Researcher: How does the starting antibody Fv sit on its target, an ATP-binding protein from Moraxellaceae?

Target: MELIIFVGCQASGKSTFFKQYFSDTHIRLNLDMLKTRHREKIFFQACLEAKQKFVVDNTNPSKLDRKIYIQQAKNADFKVIAYYFESFLDDALLRNEQRKGKAKIPRVGVISTFKKLEQPELDEGFDEIYRVSIDQENDFNVRLIGQRE

Starting design: VH: DVQLQESGPSLVKPSQTLSLTCSVTGDSVDNNPWSWIRKFPGNRLEYMGYVNSFGNTYYNPSLKSRISITRDTSKNQYYLDLNSVTTEDTATYYCANRGLEYWGQGTLVTVSA VL: DIVLTQSPATLSVTPGNSVSLSCRASQSILDLVHWYQQKSHESPRLLIKYAKDLESGIPSRFSGSGSGTDFTLSINSVETEDFGMYFCQQGLQLPYTFGGGTKLEIK

In silico complex, binder last:
């Protein structure tokens, strides 16, 4: 069983990546969709109890933000995998400006998330860490950058 | 700790290609985007471009099609090629990470006949 | 491209006195300005990120302020090791651009 934690700024391609790679096999937990941390906590625990593969599709910028997810999943014998969406502020701002409607967020929100961003590290408890980037043709490139054992 | 070191010729003739190497230690060239910056006489700095961890590039439009940035992961190096140089390309060239947090020592390249 | 205008071009100061260096952007760059020091025959050294955030290992006599279009680097009680060039850089969009520099020199 596995938990995937996405890490990255808004407009870094996380939701599109989920739809392309995980939507047929993993449940998506996304705080914008769920609206409250209370609902997120309930569904998170349900996925652990059901032994269901799932993705936490939030920005998850700091090690502190990620700690509670990792601890709970490891205690439930889940494999914990990070997908780090390569995030540079200028790229994220440009992509955010191209979004439509309520998907577009204020620039200060993108900046705030980027400033908090800490690259995932194996010592947090991740079993694998992948780097994801978007190329000039808007295709995803994925590479394993860290692995336990 | 990441260290960057530029190398290449200090003198290039007009119309030739300026070719520089950046050697990376303390990190893999695959792990970060890497940049080239130059400083002209008179202290004007110009961001030239980067190559990212997957080999994709960004180039400053001011350099148009003259610039190429490539990498060699087996040597842990990345490279600058600047075609059709003129005396106006005389500058100190620096390698750096994309965030411009770590810089090499710089190498002066003079373009003259 | 976003133009950064630094002033003054040269600033002469007696060690022990305090100085302020100005950087003005041609459009709002929010707080996305970074400050570098470059001494003779050295590479640029990052001092401050995001207008105000002092980098690790940089003396506390350095500080930054401003947002939008007007930014200031301040050096409280200049020391002899502080003489050199200072550059601001915008991180809002590519290509990243730099100010023309302020030379800090002994009076």
């Amino acid at each position: 069983m596995e938990l995937i934690i996405f890490v990255g700024c808004q407009a870094s391609g996380k939701s599109t990546f989920f739809k392309q790679y995980f939507s047929d096999t993993h449940i998506r937990l996304n705080l914008d969709m769920l609206k409250t941390r209370h609902r997120e906590k309930i569904f998170f625990q349900a996925c652990l109890e059901a032994k269901q593969k799932f993705v936490v599709d939030n920005t998850n910028p700091s090690k502190l933000d990620r700690k509670i997810y990792i601890q709970q999943a490891k205690n439930a014998d889940f494999k914990v995998i990070a997908y780090y969406f390569e995030s540079f502020l200028d790229d994220a701002l440009l992509r955010n400006e191209q979004r439509k409607g309520k998907a577009k967020i204020p620039r200060v929100g993108v900046i705030s998330t980027f400033k908090k961003l800490e690259q995932p590290e194996l010592d947090e408890g991740f079993d694998e860490i992948y780097r994801v980037s978007i190329d000039q043709e808007n295709d995803f490139n994925v590479r394993l950058i860290g692995q336990r054992e | 700790d990441v260290q960057l070191q530029e190398s290449g010729p200090s003198l290039v003739k007009p119309s030739q290609t300026l070719s520089l190497t950046c050697s990376v230690t303390g990190d893999s060239v695959d792990n970060n985007p890497w940049s080239w910056i130059r400083k002209f006489p008179g202290n004007r700095l110009e961001y030239m471009g980067y190559v990212n961890s997957f080999g994709n590039t960004y180039y400053n439009p001011s350099l148009k099609s003259r610039i190429s940035i490539t990498r060699d992961t087996s040597k842990n190096q990345y490279y600058l090629d600047l075609n059709s140089v003129t005396t106006e390309d005389t500058a100190t060239y620096y390698c750096a990470n994309r965030g411009l947090e770590y810089w090499g020592q710089g190498t002066l390249v003079t373009v003259s006949a | 491209d976003i133009v950064l205008t630094q002033s003054p071009a040269t600033l002469s100061v007696t060690p022990g006195n305090s100085v302020s260096l100005s950087c003005r952007a041609s459009q709002s760059i929010l707080d996305l300005v970074h400050w570098y020091q470059q001494k003779s025959h050295e590479s640029p050294r990052l001092l401050i990120k995001y207008a105000k955030d002092l980098e690790s290992g940089i003396p506390s006599r350095f500080s930054g302020s401003g947002s939008g279009t007007d930014f200031t680097l301040s050096i409280n009680s200049v020391e002899t090791e502080d003489f050199g060039m200072y550059f601001c850089q915008q991180g809002l969009q590519l290509p990243y651009t730099f100010g023309g520099g302020t030379k800090l020199e002994i009076k």

Modeller: The heavy chain meets the target's strands around Arg131 and Arg143, and heavy-chain Arg98 reaches target Phe88, Asp90 and Asp91. The light chain rests against helical target residues, including Leu89, Ile111 and Lys115. Numbering is sequential along each chain. All structures and binding effects here are predictions from computer-built interfaces, not measurements.

Researcher: The first step puts heavy-chain arginine in place of Tyr50, tyrosine in place of Phe54 and arginine in place of Thr57. What happens?

Modeller: The variant is a far poorer predicted binder than its parent, the best design so far. Originally, Tyr50 grazes target Asp91, Phe54 lies against the strands, and Thr57's backbone hydrogen-bonds to target Gln136. No reliable pose emerges afterwards, so the cause is unclear.

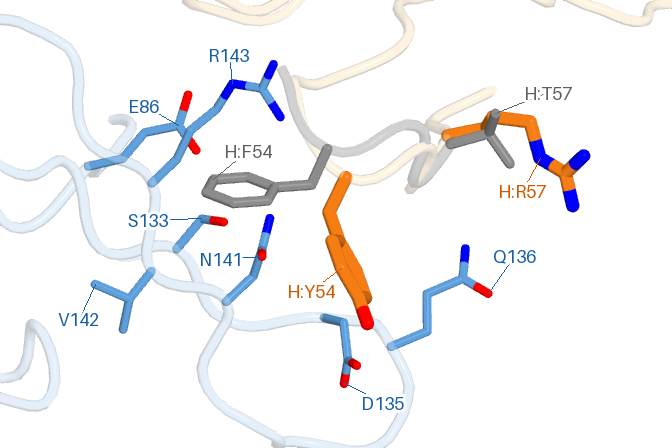
Heavy-chain tyrosine in place of Phe54 and arginine in place of Thr57 near target Ser133, Gln136 and Arg143, with old side chains gray, new ones orange and target residues blue. Here and below, any dashes link polar atoms that lie close in one sampled model; the text counts only contacts that most of the models share.

Researcher: What about heavy-chain tyrosine in place of Ser53 and leucine in place of Arg98, with light-chain glutamate in place of Tyr50?

Modeller: That is predicted to be very harmful. Its placement is uncertain, but leucine cannot reproduce Arg98's salt bridges to target Asp90 and Asp91. Ser53's backbone bond to target Arg143 and Tyr50's packing against target Phe114 and Lys115 may also suffer.

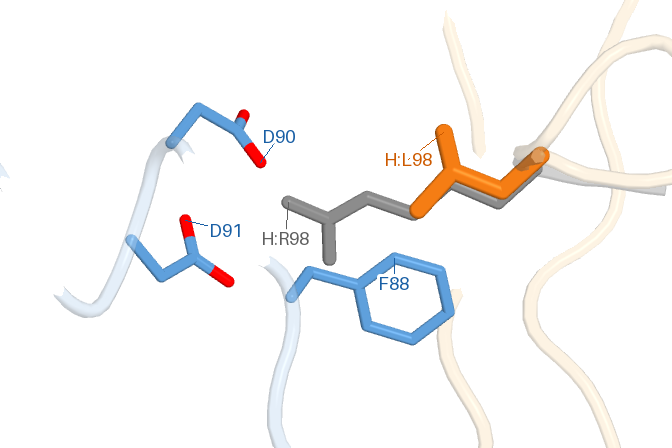
Heavy-chain leucine in place of Arg98, overlaid on the parent's pose beside target Phe88, Asp90 and Asp91.

Researcher: And heavy-chain glycine in place of Phe54, with light-chain tyrosine in place of Leu30?

Modeller: This pair is expected to enhance affinity and becomes the parent. Glycine gives up the ring's packing, and backbone bonds from heavy-chain Asp30, Ser53 and Thr57 disappear. However, heavy-chain Gly55 and Asn56 gain hydrogen bonds to target Gln136 and Ile134, respectively, and Asp30 forms a salt bridge with target Arg143. The larger tyrosine adds target Val108 to leucine's contacts with Arg107 and Ile111. Either mutation could be responsible.

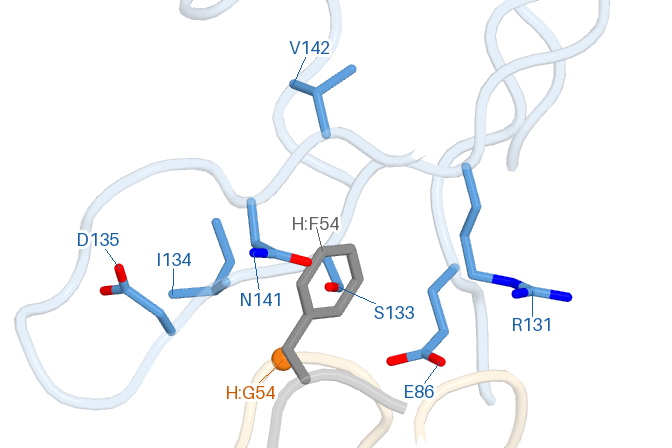
Heavy-chain glycine in place of Phe54 near target Ser133, Ile134 and Asp135.

Researcher: How does heavy-chain asparagine in place of Gly99 fare?

Modeller: It is predicted to be harmless, without helping, so the parent stays. Glycine has no steady contact, and asparagine only brushes target Phe88. Heavy-chain Asn56 loses bonds to the backbone of target Ile134 and Gln136, apparently at little net cost.

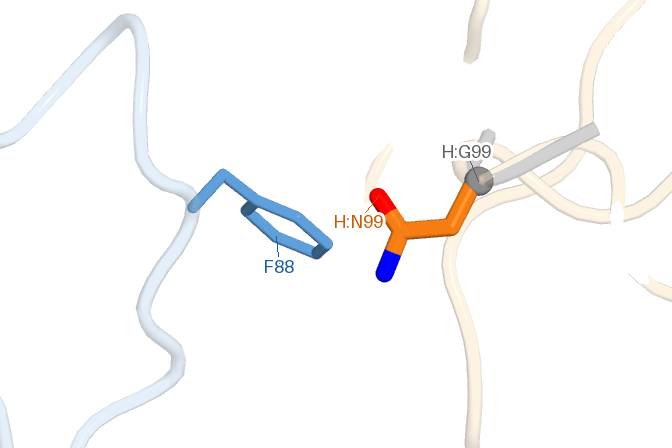
Heavy-chain asparagine in place of Gly99 beside target Phe88.

Researcher: Suppose we take heavy-chain tryptophan in place of Asp30 and light-chain arginine in place of Leu92?

Modeller: The design is predicted to bind much more weakly. Tryptophan cannot keep the salt bridge to target Arg143, and arginine brings positive charge where leucine skims target Asp90, Leu93 and Arg107. Without a trustworthy pose, these are only possible causes.

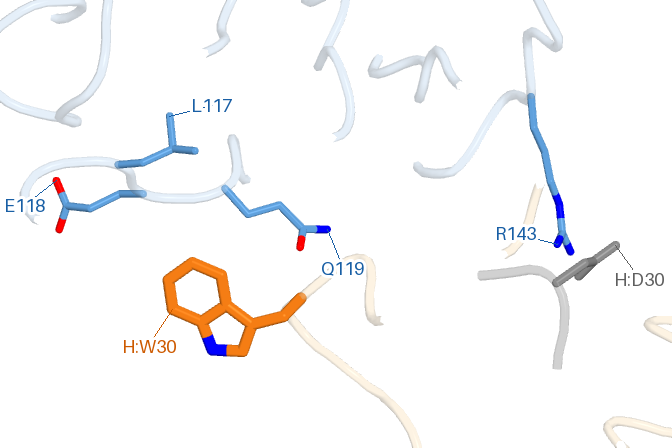
Heavy-chain tryptophan in place of Asp30, overlaid on the parent's pose near target Glu118 and Arg143.

Researcher: What of heavy-chain threonine in place of Gly54, with light-chain phenylalanine in place of both Tyr50 and Leu94?

Modeller: Together they are expected to reduce affinity. Threonine gains packing against target Asn141, but heavy-chain Gly55 and Asn56 lose hydrogen bonds along target Ile134 to Gln136. Light-chain Phe50 still meets target Lys115, while Phe94 has less contact with target Asp90 than leucine does. The effects cannot be separated.

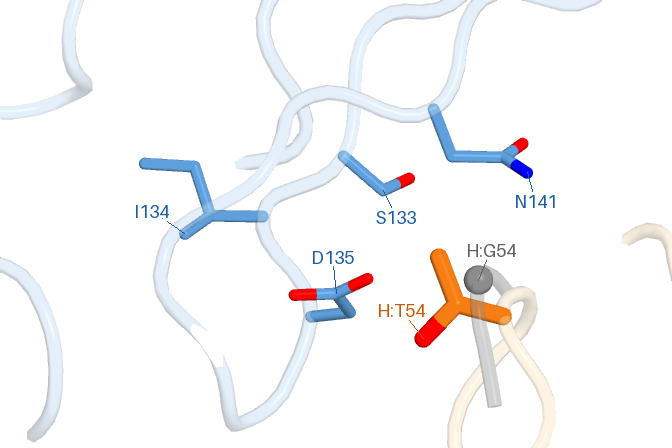
Heavy-chain threonine in place of Gly54 near target Ser133 and Asn141.

Researcher: And heavy-chain aspartate in place of Gly54, alone?

Modeller: It makes a poorer predicted binder. Aspartate hydrogen-bonds to target Ser133, which glycine only grazes, but heavy-chain Asn56 loses its hold on the backbone of target Ile134 to Gln136. I infer that having no side chain at 54 lets this loop settle against the strand.

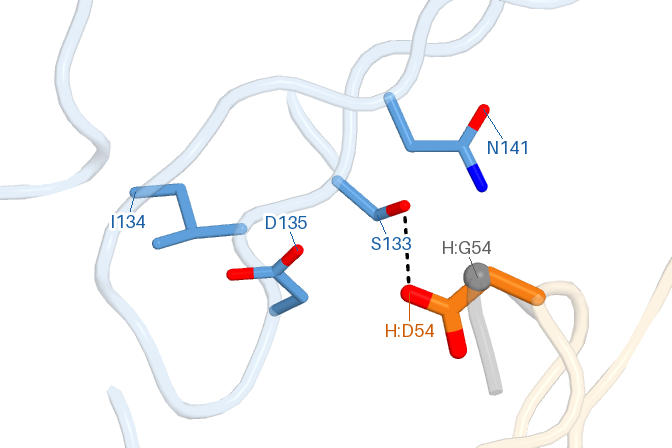
Heavy-chain aspartate in place of Gly54 near target Ser133 and Asp135.

Researcher: Next comes heavy-chain leucine in place of Tyr50 and lysine in place of Arg98, plus light-chain asparagine in place of Asp31.

Modeller: Predicted affinity falls sharply, and no dependable pose remains. Lysine keeps the charge but lacks arginine's broad, flat tip for engaging target Phe88, Asp90 and Asp91. Neutral asparagine cannot keep the salt bridge to target Lys115. Replacing Tyr50, which hardly contacts the target, could also contribute.

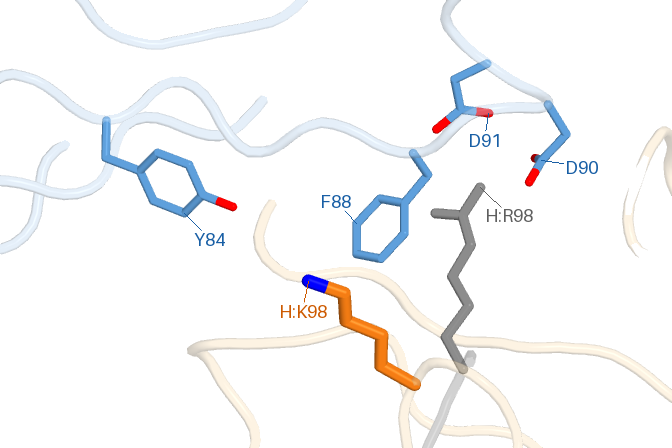
Heavy-chain lysine in place of Arg98, overlaid on the parent's pose beside target Phe88, Asp90 and Asp91.

Researcher: What does heavy-chain threonine in place of Asn56 do?

Modeller: Predicted binding is about unchanged, and the parent is retained. Threonine loses the packing against target Asp135 but still hydrogen-bonds to the backbone from Ile134 to Gln136, so either small polar residue seems adequate.

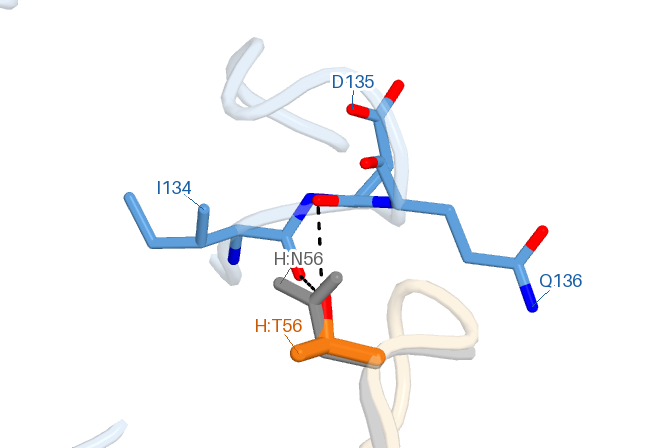
Heavy-chain threonine in place of Asn56 beside target Ile134, Asp135 and Gln136.

Researcher: How about heavy-chain glutamine in place of Asn31 and light-chain tryptophan in place of Leu32?

Modeller: These mutations are expected to reduce affinity greatly. In the parent, Asn31 hydrogen-bonds to target Arg131 and Arg143, and Leu32 nestles against target Leu89 and Ile111. Larger side chains might crowd either site, but the variant's pose is too uncertain to tell.

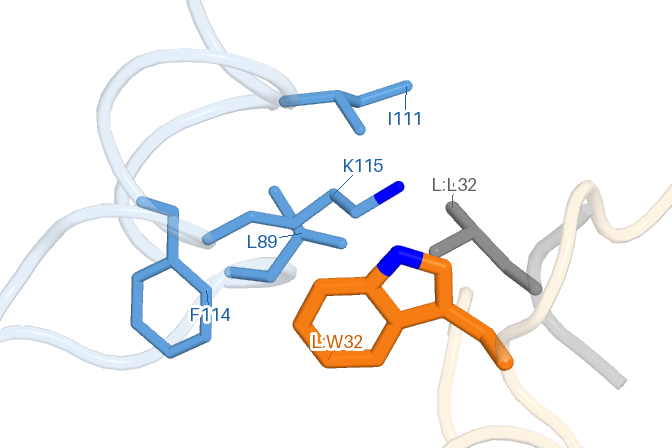
Light-chain tryptophan in place of Leu32 near target Leu89, Ile111 and Phe114.

Researcher: And heavy-chain lysine in place of Asn56?

Modeller: This is predicted to bind more tightly and is carried forward. Lysine trades asparagine's bonds to the target backbone for packing against target Ile134 and a hydrogen bond to Asn138, while heavy-chain Asn52 takes over bonding to Ile134's backbone. Lysine's length probably provides reach that asparagine and threonine lack.

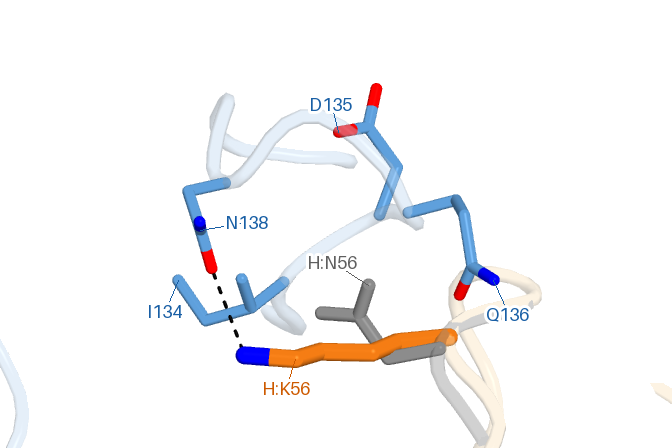
Heavy-chain lysine in place of Asn56 near target Ile134 and Asn138.

Researcher: What follows from heavy-chain tyrosine in place of Arg98 and light-chain alanine in place of Tyr50?

Modeller: A much poorer predicted binder, with no convincing pose. Tyrosine cannot supply the charge that pairs with target Asp90 and Asp91, and alanine probably falls short of target Lys115, which the ring rests against. Either loss could matter.

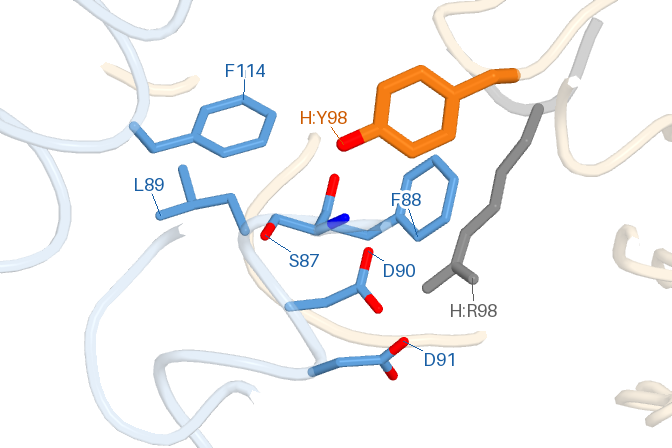
Heavy-chain tyrosine in place of Arg98, overlaid on the parent's pose beside target Phe88, Asp90 and Asp91.

Researcher: Consider heavy-chain phenylalanine in place of Gly54, with light-chain aspartate in place of Lys52 and valine in place of Leu92.

Modeller: The combination is predicted to be strongly harmful. Glycine's backbone bond to target Ser133 gives way to ring packing. Heavy-chain Asp30 loses its salt bridge, and heavy-chain Lys56 loses target Ile134 and Asn138. Light-chain position 52 stays clear of the target and 92 stays marginal, so I suspect the ring, though this step does not isolate it.

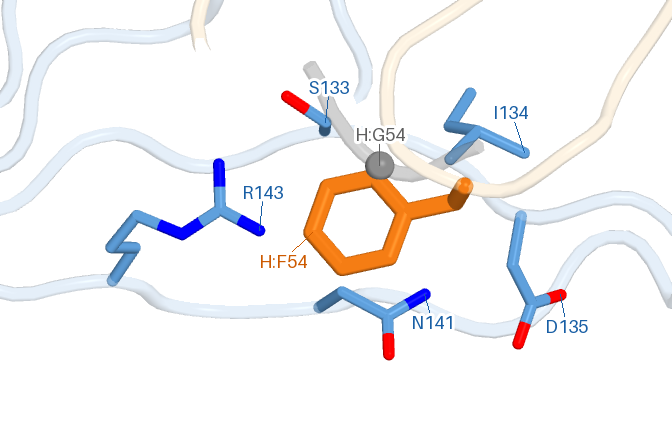
Heavy-chain phenylalanine in place of Gly54 near target Ser133, Asn141 and Arg143.

Researcher: What about heavy-chain serine in place of Pro33 and alanine in place of Thr57, with light-chain glycine in place of Leu94?

Modeller: These are predicted to be helpful and are kept. Serine retains proline's packing against target Phe88 and turns its contact with Glu86 into a hydrogen bond. Heavy-chain Ser53 gains a bond to target Ser133, and heavy-chain Asn31 swaps one from target Arg131 to Arg143. Alanine loses the backbone bond to target Gln136, and glycine loses most contact with target Asp90. The polar gains may outweigh these losses, but no mutation earns sole credit.

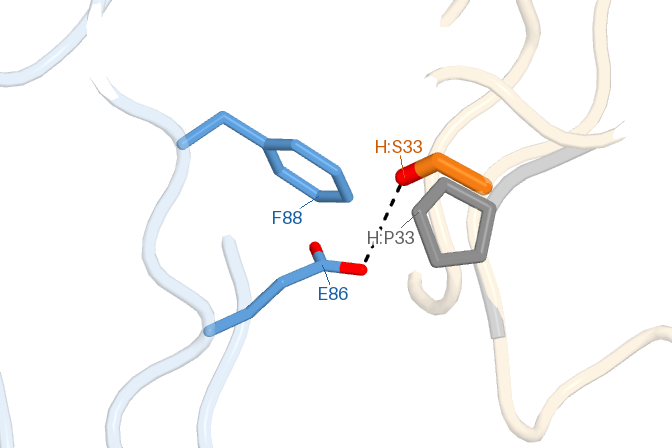
Heavy-chain serine in place of Pro33 beside target Glu86 and Phe88.

Researcher: Which design is best overall?

Modeller: That last one, a far better predicted binder than the start, with a confidently modelled interface. It carries heavy-chain Ser33, Gly54, Lys56 and Ala57, and light-chain Tyr30 and Gly94.

Final design: VH: DVQLQESGPSLVKPSQTLSLTCSVTGDSVDNNSWSWIRKFPGNRLEYMGYVNSGGKAYYNPSLKSRISITRDTSKNQYYLDLNSVTTEDTATYYCANRGLEYWGQGTLVTVSA VL: DIVLTQSPATLSVTPGNSVSLSCRASQSIYDLVHWYQQKSHESPRLLIKYAKDLESGIPSRFSGSGSGTDFTLSINSVETEDFGMYFCQQGLQGPYTFGGGTKLEIK

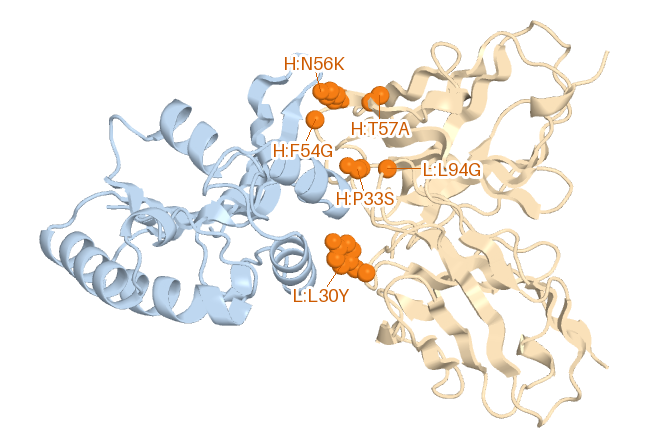
The final complex, with the target pale blue, the binder pale orange and side chains differing from the start as orange spheres.

Researcher: What does this target want from a binder?

Modeller: Along the target's strands, the predictions favor a close, hydrogen-bonding heavy-chain loop, with glycine at 54 and lysine at 56 reaching target Asn138. They also favor heavy-chain Asp30 and Asn31 facing target Arg143, small polar residues at heavy-chain 33 and 53 for target Glu86, and heavy-chain Arg98 for target Asp90 and Asp91.

On the light chain, they favor Tyr30 and Leu32 packing around target Ile111, Asp31 and an aromatic at 50 meeting target Lys115, and Tyr96 bonding to target Asp90.

They argue against adding a side chain at heavy-chain 54, disturbing the salt bridges, or enlarging heavy-chain 31 and light-chain 32. Only the first warning is backed by a lone mutation; the others come from combined changes.